Researcher: The target is phosphinothricin acetyltransferase from Peptoniphilus: MNIRRVNLDDTKDLLAIYSPYVIDTSISFEYEPPTEAEFRDRIESISTKYPYIVAEVDGEIVGYAYANVFKSRAAYDKSVETSIYLRKGNRRNGIGRKLYDKLEELLIEQGIVNMCACITTADEKDSKSDGASIEFHKKMGFEFVGEFKHIGYKFGKWYGVVWAQKTIGEIR

The starting minibinder is: GEEDEFYKEKLEKELKGLNPEEQKHFRILFEDALVLTGSPKLAFARAKKYFPRYVEAMKLIKEVNQ

This is the structural model for those sequences.
């Protein structure tokens, strides 16, 4: 498995990974997938400022992760929101860990102090949500900060979000 | 009311040319938008605006996975 920085030629492959999360899940609160052009612009804008990495197995992209701005005010510049998406149906273990480990390494080099993750939650098990993301972030060393209940609406249901934080730099 | 019935009819006309999975997706878009906007007119407009994105995404997924 190879982990590398994104390039814009990856746009179609990454959108093909992301779009099912939009169409079929509450993991993304977007209602419709972006166009290829819109997604390309997002990748370019984010990757100019923050790490944006992909995982490849035998020449195929099987997942990606990136960091982005947490909040726009300058006081937040040492904190980022992280996102990770794995190709659905992939049964290879450890892809998510390897992506997040590399992302963390690059963020430390960039002087980032906090990784923040927003994780969708559901009141009850359903096919539109994935409770495994909470456990994954705990295993990666994130700590729960809090929960907004019934904050997003999709598929005729209200979903919450949990925020988790991992401090990766020195608090001075 | 009459506006509700009008847009129910428009919805059914729109769905006639769609396969079952497309019909399911269009209905989800419309129904969610109806809750969020409170307006059958705005909900239908939103579903019409965004449904082509679903169609394009499904084509792209198939193309990439070949």
């Amino acid at each position: 498995m190879n982990i590398r920085r994104v390039n814009l030629d990856d746009t179609k492959d990454l959108l093909a990974i992301y779009s099912p999360y939009v169409i079929d899940t509450s993991i993304s609160f977007e209602y419709e997938p972006p166009t290829e052009a819109e997604f390309r612009d997002r990748i370019e804008s984010i990757s100019t400022k923050y790490p944006y990495i992909v995982a490849e197995v035998d020449g195929e992209i099987v997942g990606y992760a990136y960091a982005n701005v947490f909040k726009s005010r300058a006081a937040y510049d040492k904190s980022v929101e992280t996102s990770i998406y794995l190709r659905k149906g992939n049964r290879r273990n450890g892809i998510g860990r390897k992506l997040y480990d590399k992302l963390e390494e690059l963020l430390i080099e960039q002087g980032i102090v906090n990784m923040c993750a927003c994780i969708t939650t559901a009141d009850e098990k359903d096919s539109k949500s994935d409770g495994a993301s909470i456990e994954f972030h705990k295993k990666m060393g994130f700590e729960f900060v809090g929960e907004f209940k019934h904050i997003g609406y999709k598929f005729g249901k209200w979903y919450g979000v949990v925020w988790a934080q991992k401090t990766i730099g020195e608090i001075r | 009311g009459e506006e509700d019935e009008f847009y129910k009819e428009k919805l059914e006309k729109e769905l006639k040319g769609l396969n079952p999975e497309e019909q399911k997706h269009f209905r989800i878009l419309f129904e969610d938008a109806l809750v969020l906007t409170g307006s059958p007119k705005l909900a239908f407009a939103r579903a019409k605006k965004y449904f082509p994105r679903y169609v394009e995404a499904m084509k792209l997924i198939k193309e990439v996975n070949q």

Modeller: All structures and binding effects here come from computational prediction, not laboratory measurement.

Researcher: Is binding up, down or flat after the binder mutation R53Y?

Modeller: Flat, as predicted, so the starting design remains our reference. On binder helix 3, R53 touches target E32, hydrogen-bonds to the P33 backbone and forms a salt bridge with E38. Tyrosine instead lies against target E32, P34 and T35 and hydrogen-bonds to E38, apparently an even trade.

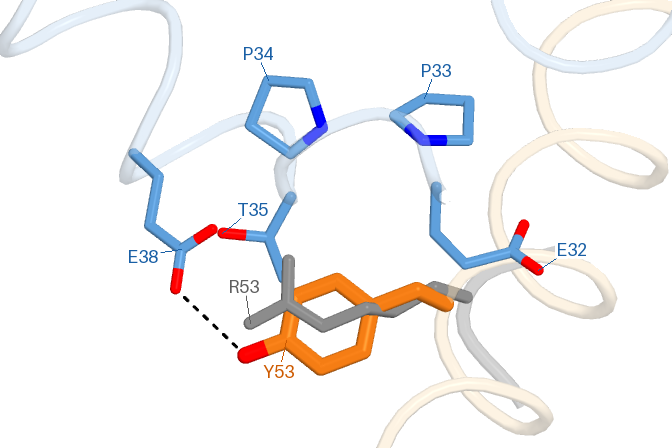
R53Y, with the old side chain gray, the new one orange and target E32, P33, P34, T35 and E38 blue. Only one of the repeated predictions is pictured each time, with dashes for its possible hydrogen bonds; a bond that most other predictions lack is treated as absent in the text.

Researcher: With Y50H, R53H and Y54F, does the binder hold on any differently?

Modeller: Yes, its predicted hold is far weaker. In the reference, Y50 rests on target E32 and Y54 on target I23, while R53 pairs with target E38. The variant cannot be placed reliably, and the three helix 3 changes cannot be separated.

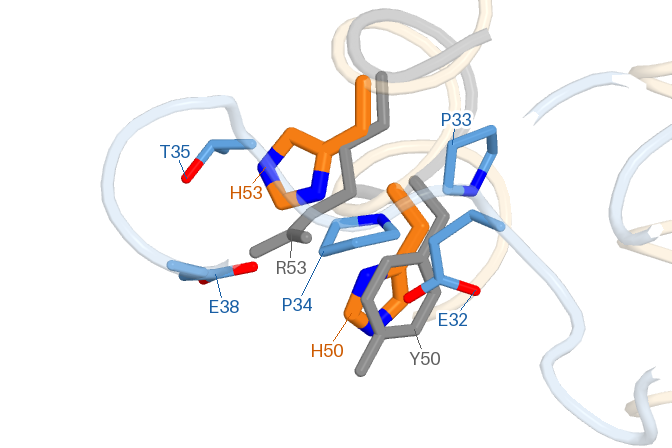
R53H and Y50H near target E32, P33 and E38.

Researcher: Which direction does binding move with D32E, R53H and L60P?

Modeller: Sharply downward in the prediction, with no dependable pose. Binder D32, on helix 2, hydrogen-bonds to the backbone of target F155 and G156, a fit that longer glutamate may spoil. Proline could also distort helix 3, and histidine lacks arginine's reach.

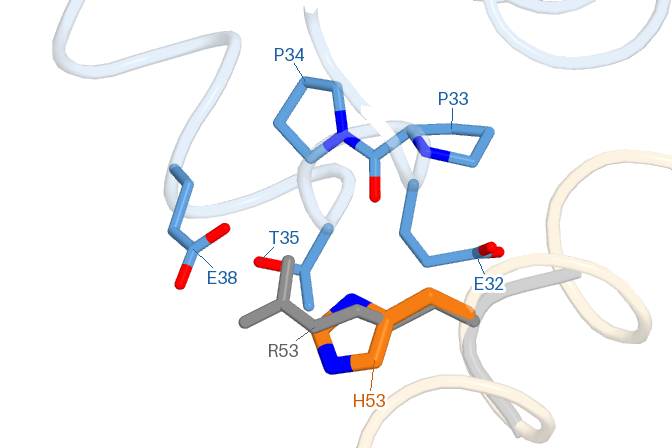
R53H overlaid on the reference pose, near target E32, P33 and E38.

Researcher: Would L60T alone tighten or loosen the grip?

Modeller: It is expected to loosen it greatly. Binder L60 nestles against K12, L15 and A16 on a target helix, and with threonine the binding pose becomes uncertain. Being shorter, more polar and less suited to helices, threonine probably covers that patch poorly.

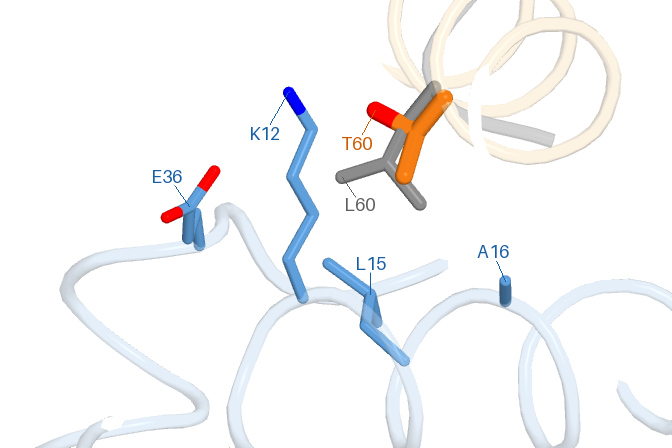
L60T beside target K12, L15 and A16.

Researcher: Is R53K affinity-enhancing, affinity-reducing or neutral?

Modeller: Strongly affinity-reducing, by prediction. Lysine forms salt bridges with target E32 and E38 but lacks arginine's bond to the P33 backbone. Tyrosine lacks that bond too, without penalty, so the contacts don't explain the drop. Positive charge alone seems insufficient.

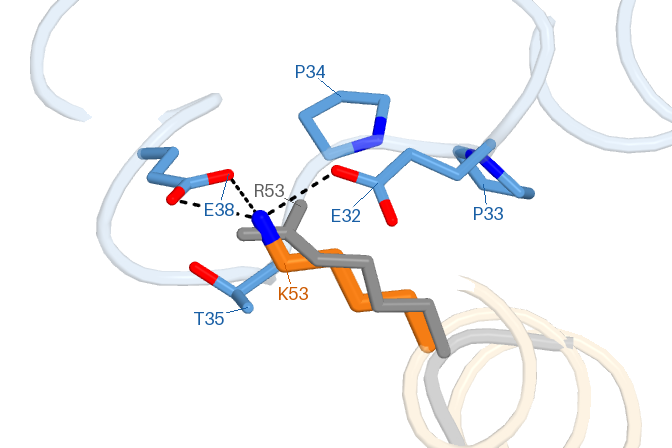
R53K near target E32, P33, T35 and E38.

Researcher: Up, down or flat after I28F, Y50R and A57Y?

Modeller: Predicted binding is far down, and no clear pose emerges. Binder I28 normally meets target F155, Y50 meets target E32, and little A57 sits against target P33. Tyrosine may overcrowd that last spot, though any of the three could be responsible.

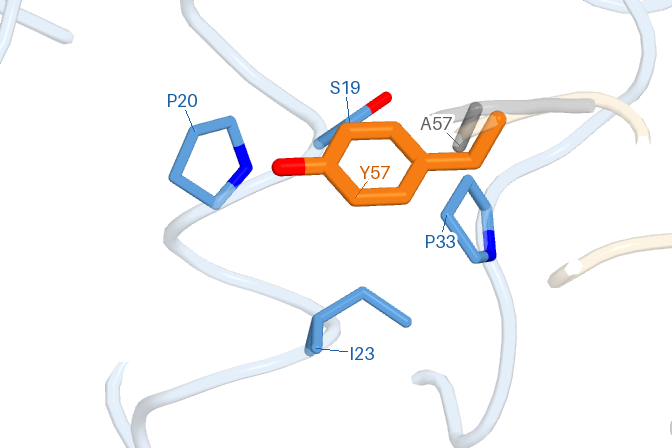
A57Y among target S19, P20, I23 and P33.

Researcher: If we swap in L36G, does the hold change?

Modeller: Yes, the modelled hold weakens. On helix 2, L36 leans on target Y31 and Y153, whereas glycine keeps no lasting contact. It likely uncovers those aromatic rings and may make the helix more flexible.

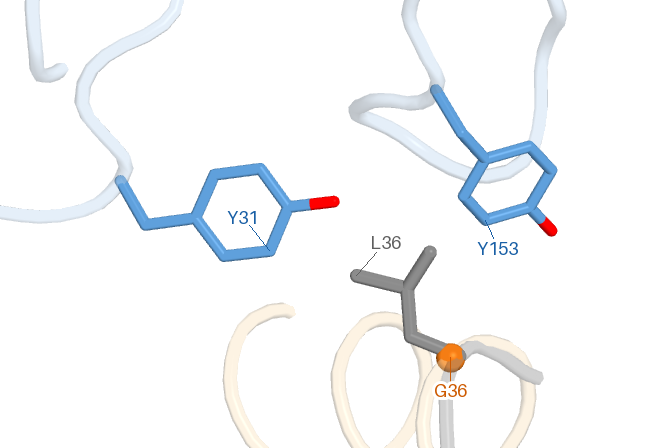
L36G beside target Y31 and Y153.

Researcher: Which way does binding go with Y54E, I61F and V64A?

Modeller: Steeply downward, as computed, leaving the pose unresolved. These helix 3 residues cover a largely nonpolar target strip: Y54 on I23, I61 on A16 and P20, and V64 on K12, D13 and A16. Added charge, extra bulk and a shortened side chain could each disturb it.

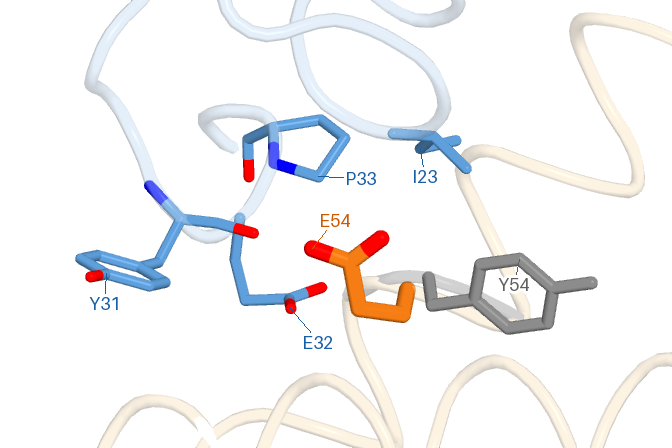
Y54E overlaid on the reference pose, near target I23, Y31, E32 and P33.

Researcher: Would L60M tighten or loosen the grip?

Modeller: Loosen it, in the prediction, though less than threonine does. Methionine still reaches target K12, L15 and A16, but binder R53 loses its bond to the target P33 backbone. Leucine's branched shape may seat the helix better.

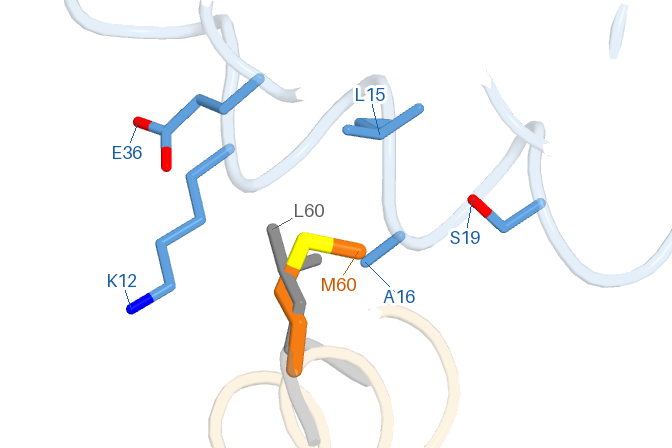
L60M beside target K12, L15 and A16.

Researcher: How would you classify H25Y, D32L and Y54V together?

Modeller: As strongly reducing predicted affinity, with no trustworthy pose. Leucine cannot make the side-chain hydrogen bonds of binder D32 to the target backbone. The step also alters H25, which bonds to target E32, and shrinks the residue covering target I23, so the cause isn't isolated.

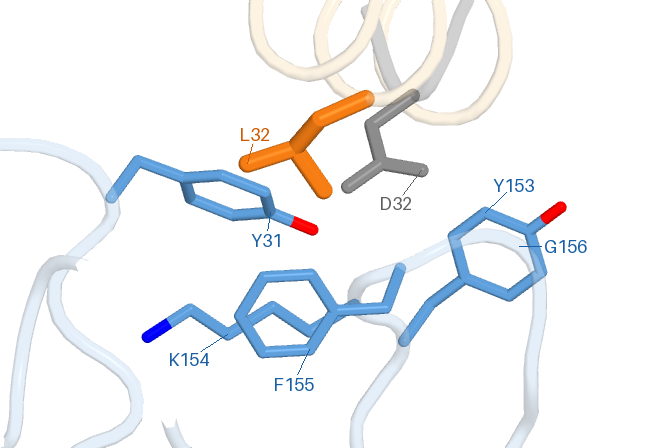
D32L overlaid on the reference pose, near target Y31, Y153, F155 and G156.

Researcher: Up, down or flat with L36E, R53Y and A57V?

Modeller: Far down in predicted binding, with the binder's placement uncertain. R53Y alone is tolerated, which points toward the other mutations or the combination. Glutamate brings charge where leucine meets target Y31 and Y153, and valine may crowd target P33.

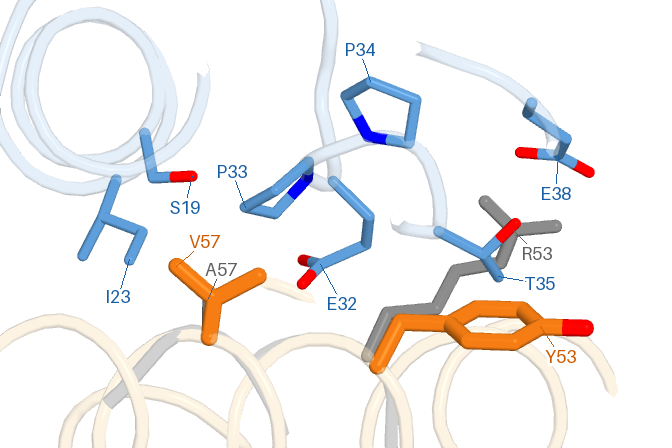
R53Y and A57V overlaid on the reference pose, near target I23, E32, P33 and E38.

Researcher: Does a variant with L29V, I61D and E63D hold on differently?

Modeller: Yes, it is predicted to lose much of its hold, and it has no settled pose. In the reference, L29 contacts target E32, and E63 only grazes target K12. Putting aspartate at binder position 61, against nonpolar target A16 and P20, is one plausible cost.

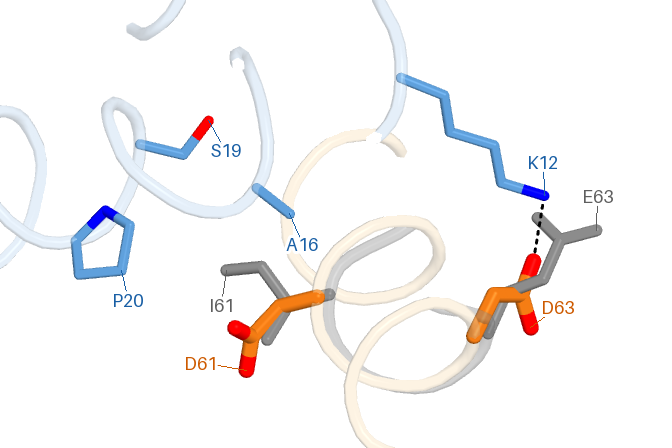
I61D and E63D near target K12, A16, S19 and P20.

Researcher: Where does binding move with L29M, I61L and E63D?

Modeller: Far downward again, by prediction, with no reliable pose. Positions 29 and 61 stay hydrophobic, so their exact shape may matter. But both steps share E63D, and aspartate's poorer fit to helices could also contribute.

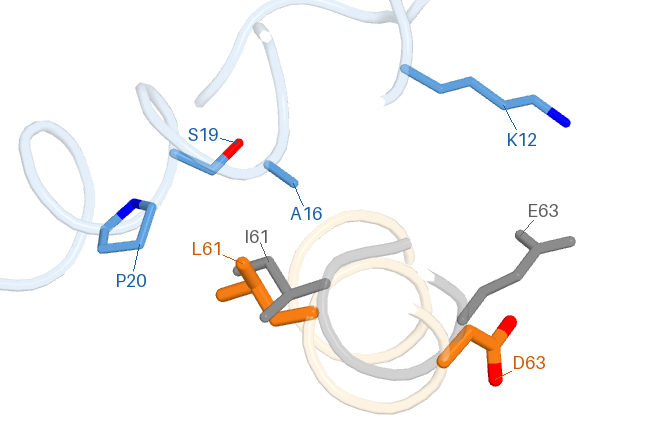
I61L and E63D near target K12, A16, S19 and P20.

Researcher: Would H25K tighten or loosen the grip?

Modeller: Tighten it, according to the prediction, and this becomes the reference. On helix 2, histidine's hydrogen bond to target E32 gives way to one from lysine to the target I23 backbone. Binder D32 also gains a bond to target Y31, and R53 a contact with target T35. Lysine's longer reach may let both helices settle better.

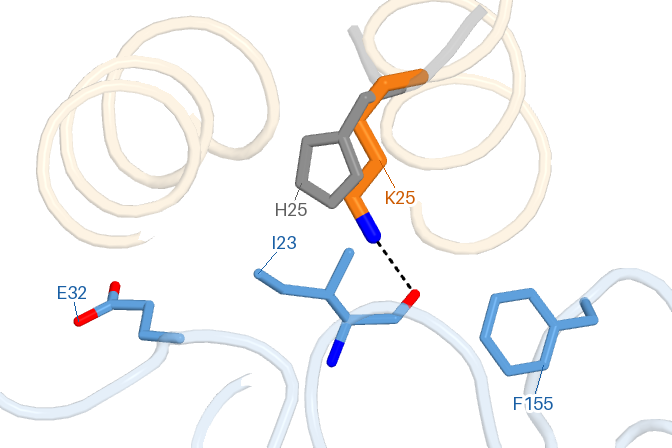
H25K with target I23, E32 and F155.

Researcher: Is adding E21K, A33Q and K49R enhancing, reducing or neutral?

Modeller: Affinity-enhancing, as modelled, so all three join H25K in the reference. Where K49 on helix 3 only brushes target E32, arginine forms a salt bridge. On helix 2, Q33 now skims target Y31, while position 21 still makes no regular contact. Binder R53 also gains packing against target P33. The salt bridge is a plausible cause, but nothing isolates it.

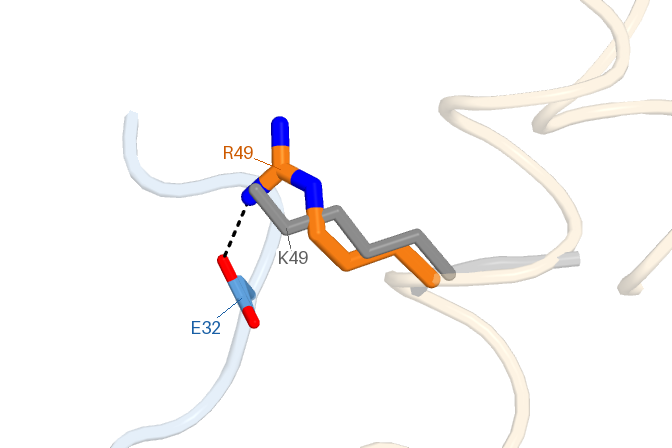
K49R beside target E32.

Researcher: Up, down or flat after D4A, F26Q and V35F?

Modeller: Down, in the prediction. On helix 2, F35 keeps valine's contact with target Y153 and adds W158. Binder K25 trades its bond to the target I23 backbone for packing there and a salt bridge with target D24. Binder positions 4 and 26 have no persistent target contact before or after, so any effect of theirs is probably indirect.

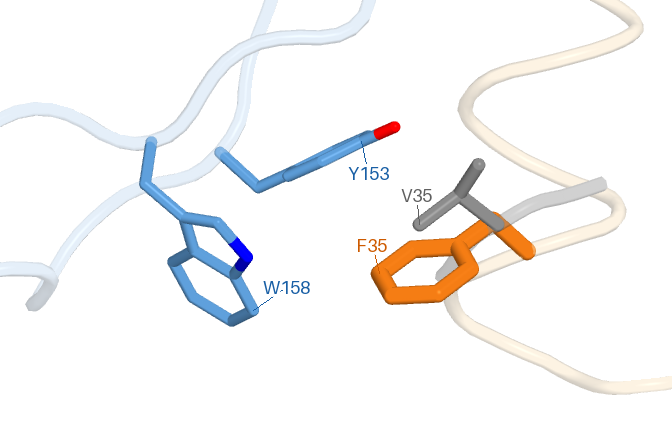
V35F beside target Y153 and W158.

Researcher: If we swap in G1N, is the hold any different?

Modeller: Not really; predicted binding is about the same, and the reference stands. Neither residue engages the target from this loop at the binder's tip.

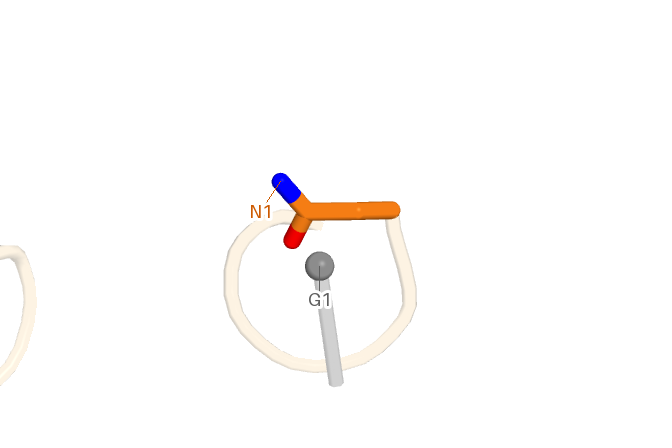
G1N, with no target residue near enough to show.

Researcher: Which direction does binding move with V35F, S39N and P52K?

Modeller: It is expected to stay about flat, so none is kept. F35 again adds target W158 to its Y153 contact, while binder positions 39, in a loop, and 52, on helix 3, remain off the interface. Binder R49 gains packing against target E32, but R53 loses its salt bridge with target E38. The larger ring brings no net gain in either combination tried.

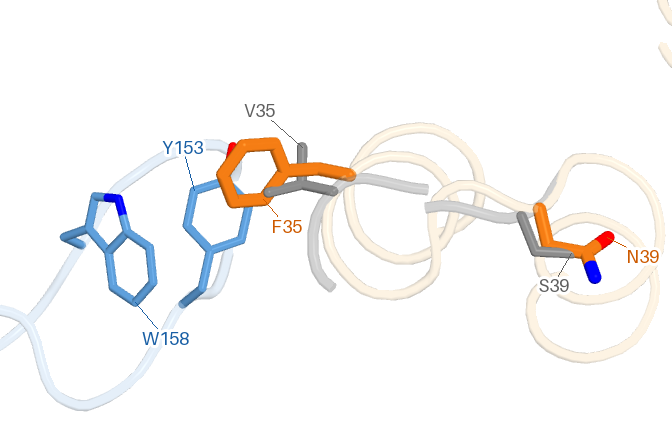
V35F and S39N, with target Y153 and W158.

Researcher: Which design is best overall?

Modeller: The one carrying E21K, H25K, A33Q and K49R, predicted to bind far better than the start: GEEDEFYKEKLEKELKGLNPKEQKKFRILFEDQLVLTGSPKLAFARAKRYFPRYVEAMKLIKEVNQ

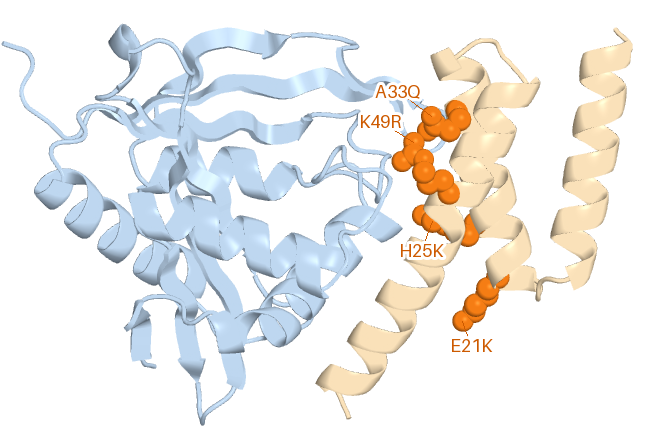
The final complex, with the target pale blue, the binder pale orange and the changed side chains as orange spheres.

Researcher: What does this target want from a binder?

Modeller: On binder helix 2, the predictions favor hydrophobic I28, V35 and L36 against the target's aromatic Y31, Y153 and F155. Among them, D32 hydrogen-bonds to target Y31 and the backbone of F155 and G156, while K25 reaches the target I23 backbone.

On helix 3, they favor arginines at 49 and 53 facing acidic target E32 and E38, though tyrosine is tolerated at 53 in the starting design. Binder Y50, Y54 and small A57 cover target Y31, I23 and P33. Branched, nonpolar L60, I61 and V64 line the target helix from K12 to P20, and binder E63 pairs with target K12.

Single mutations argue against lysine at binder position 53, glycine at 36, and threonine or methionine at 60. With less certainty, since the mutations come in groups, the predictions also discourage replacing D32, enlarging A57 or putting acidic side chains on the nonpolar contacts.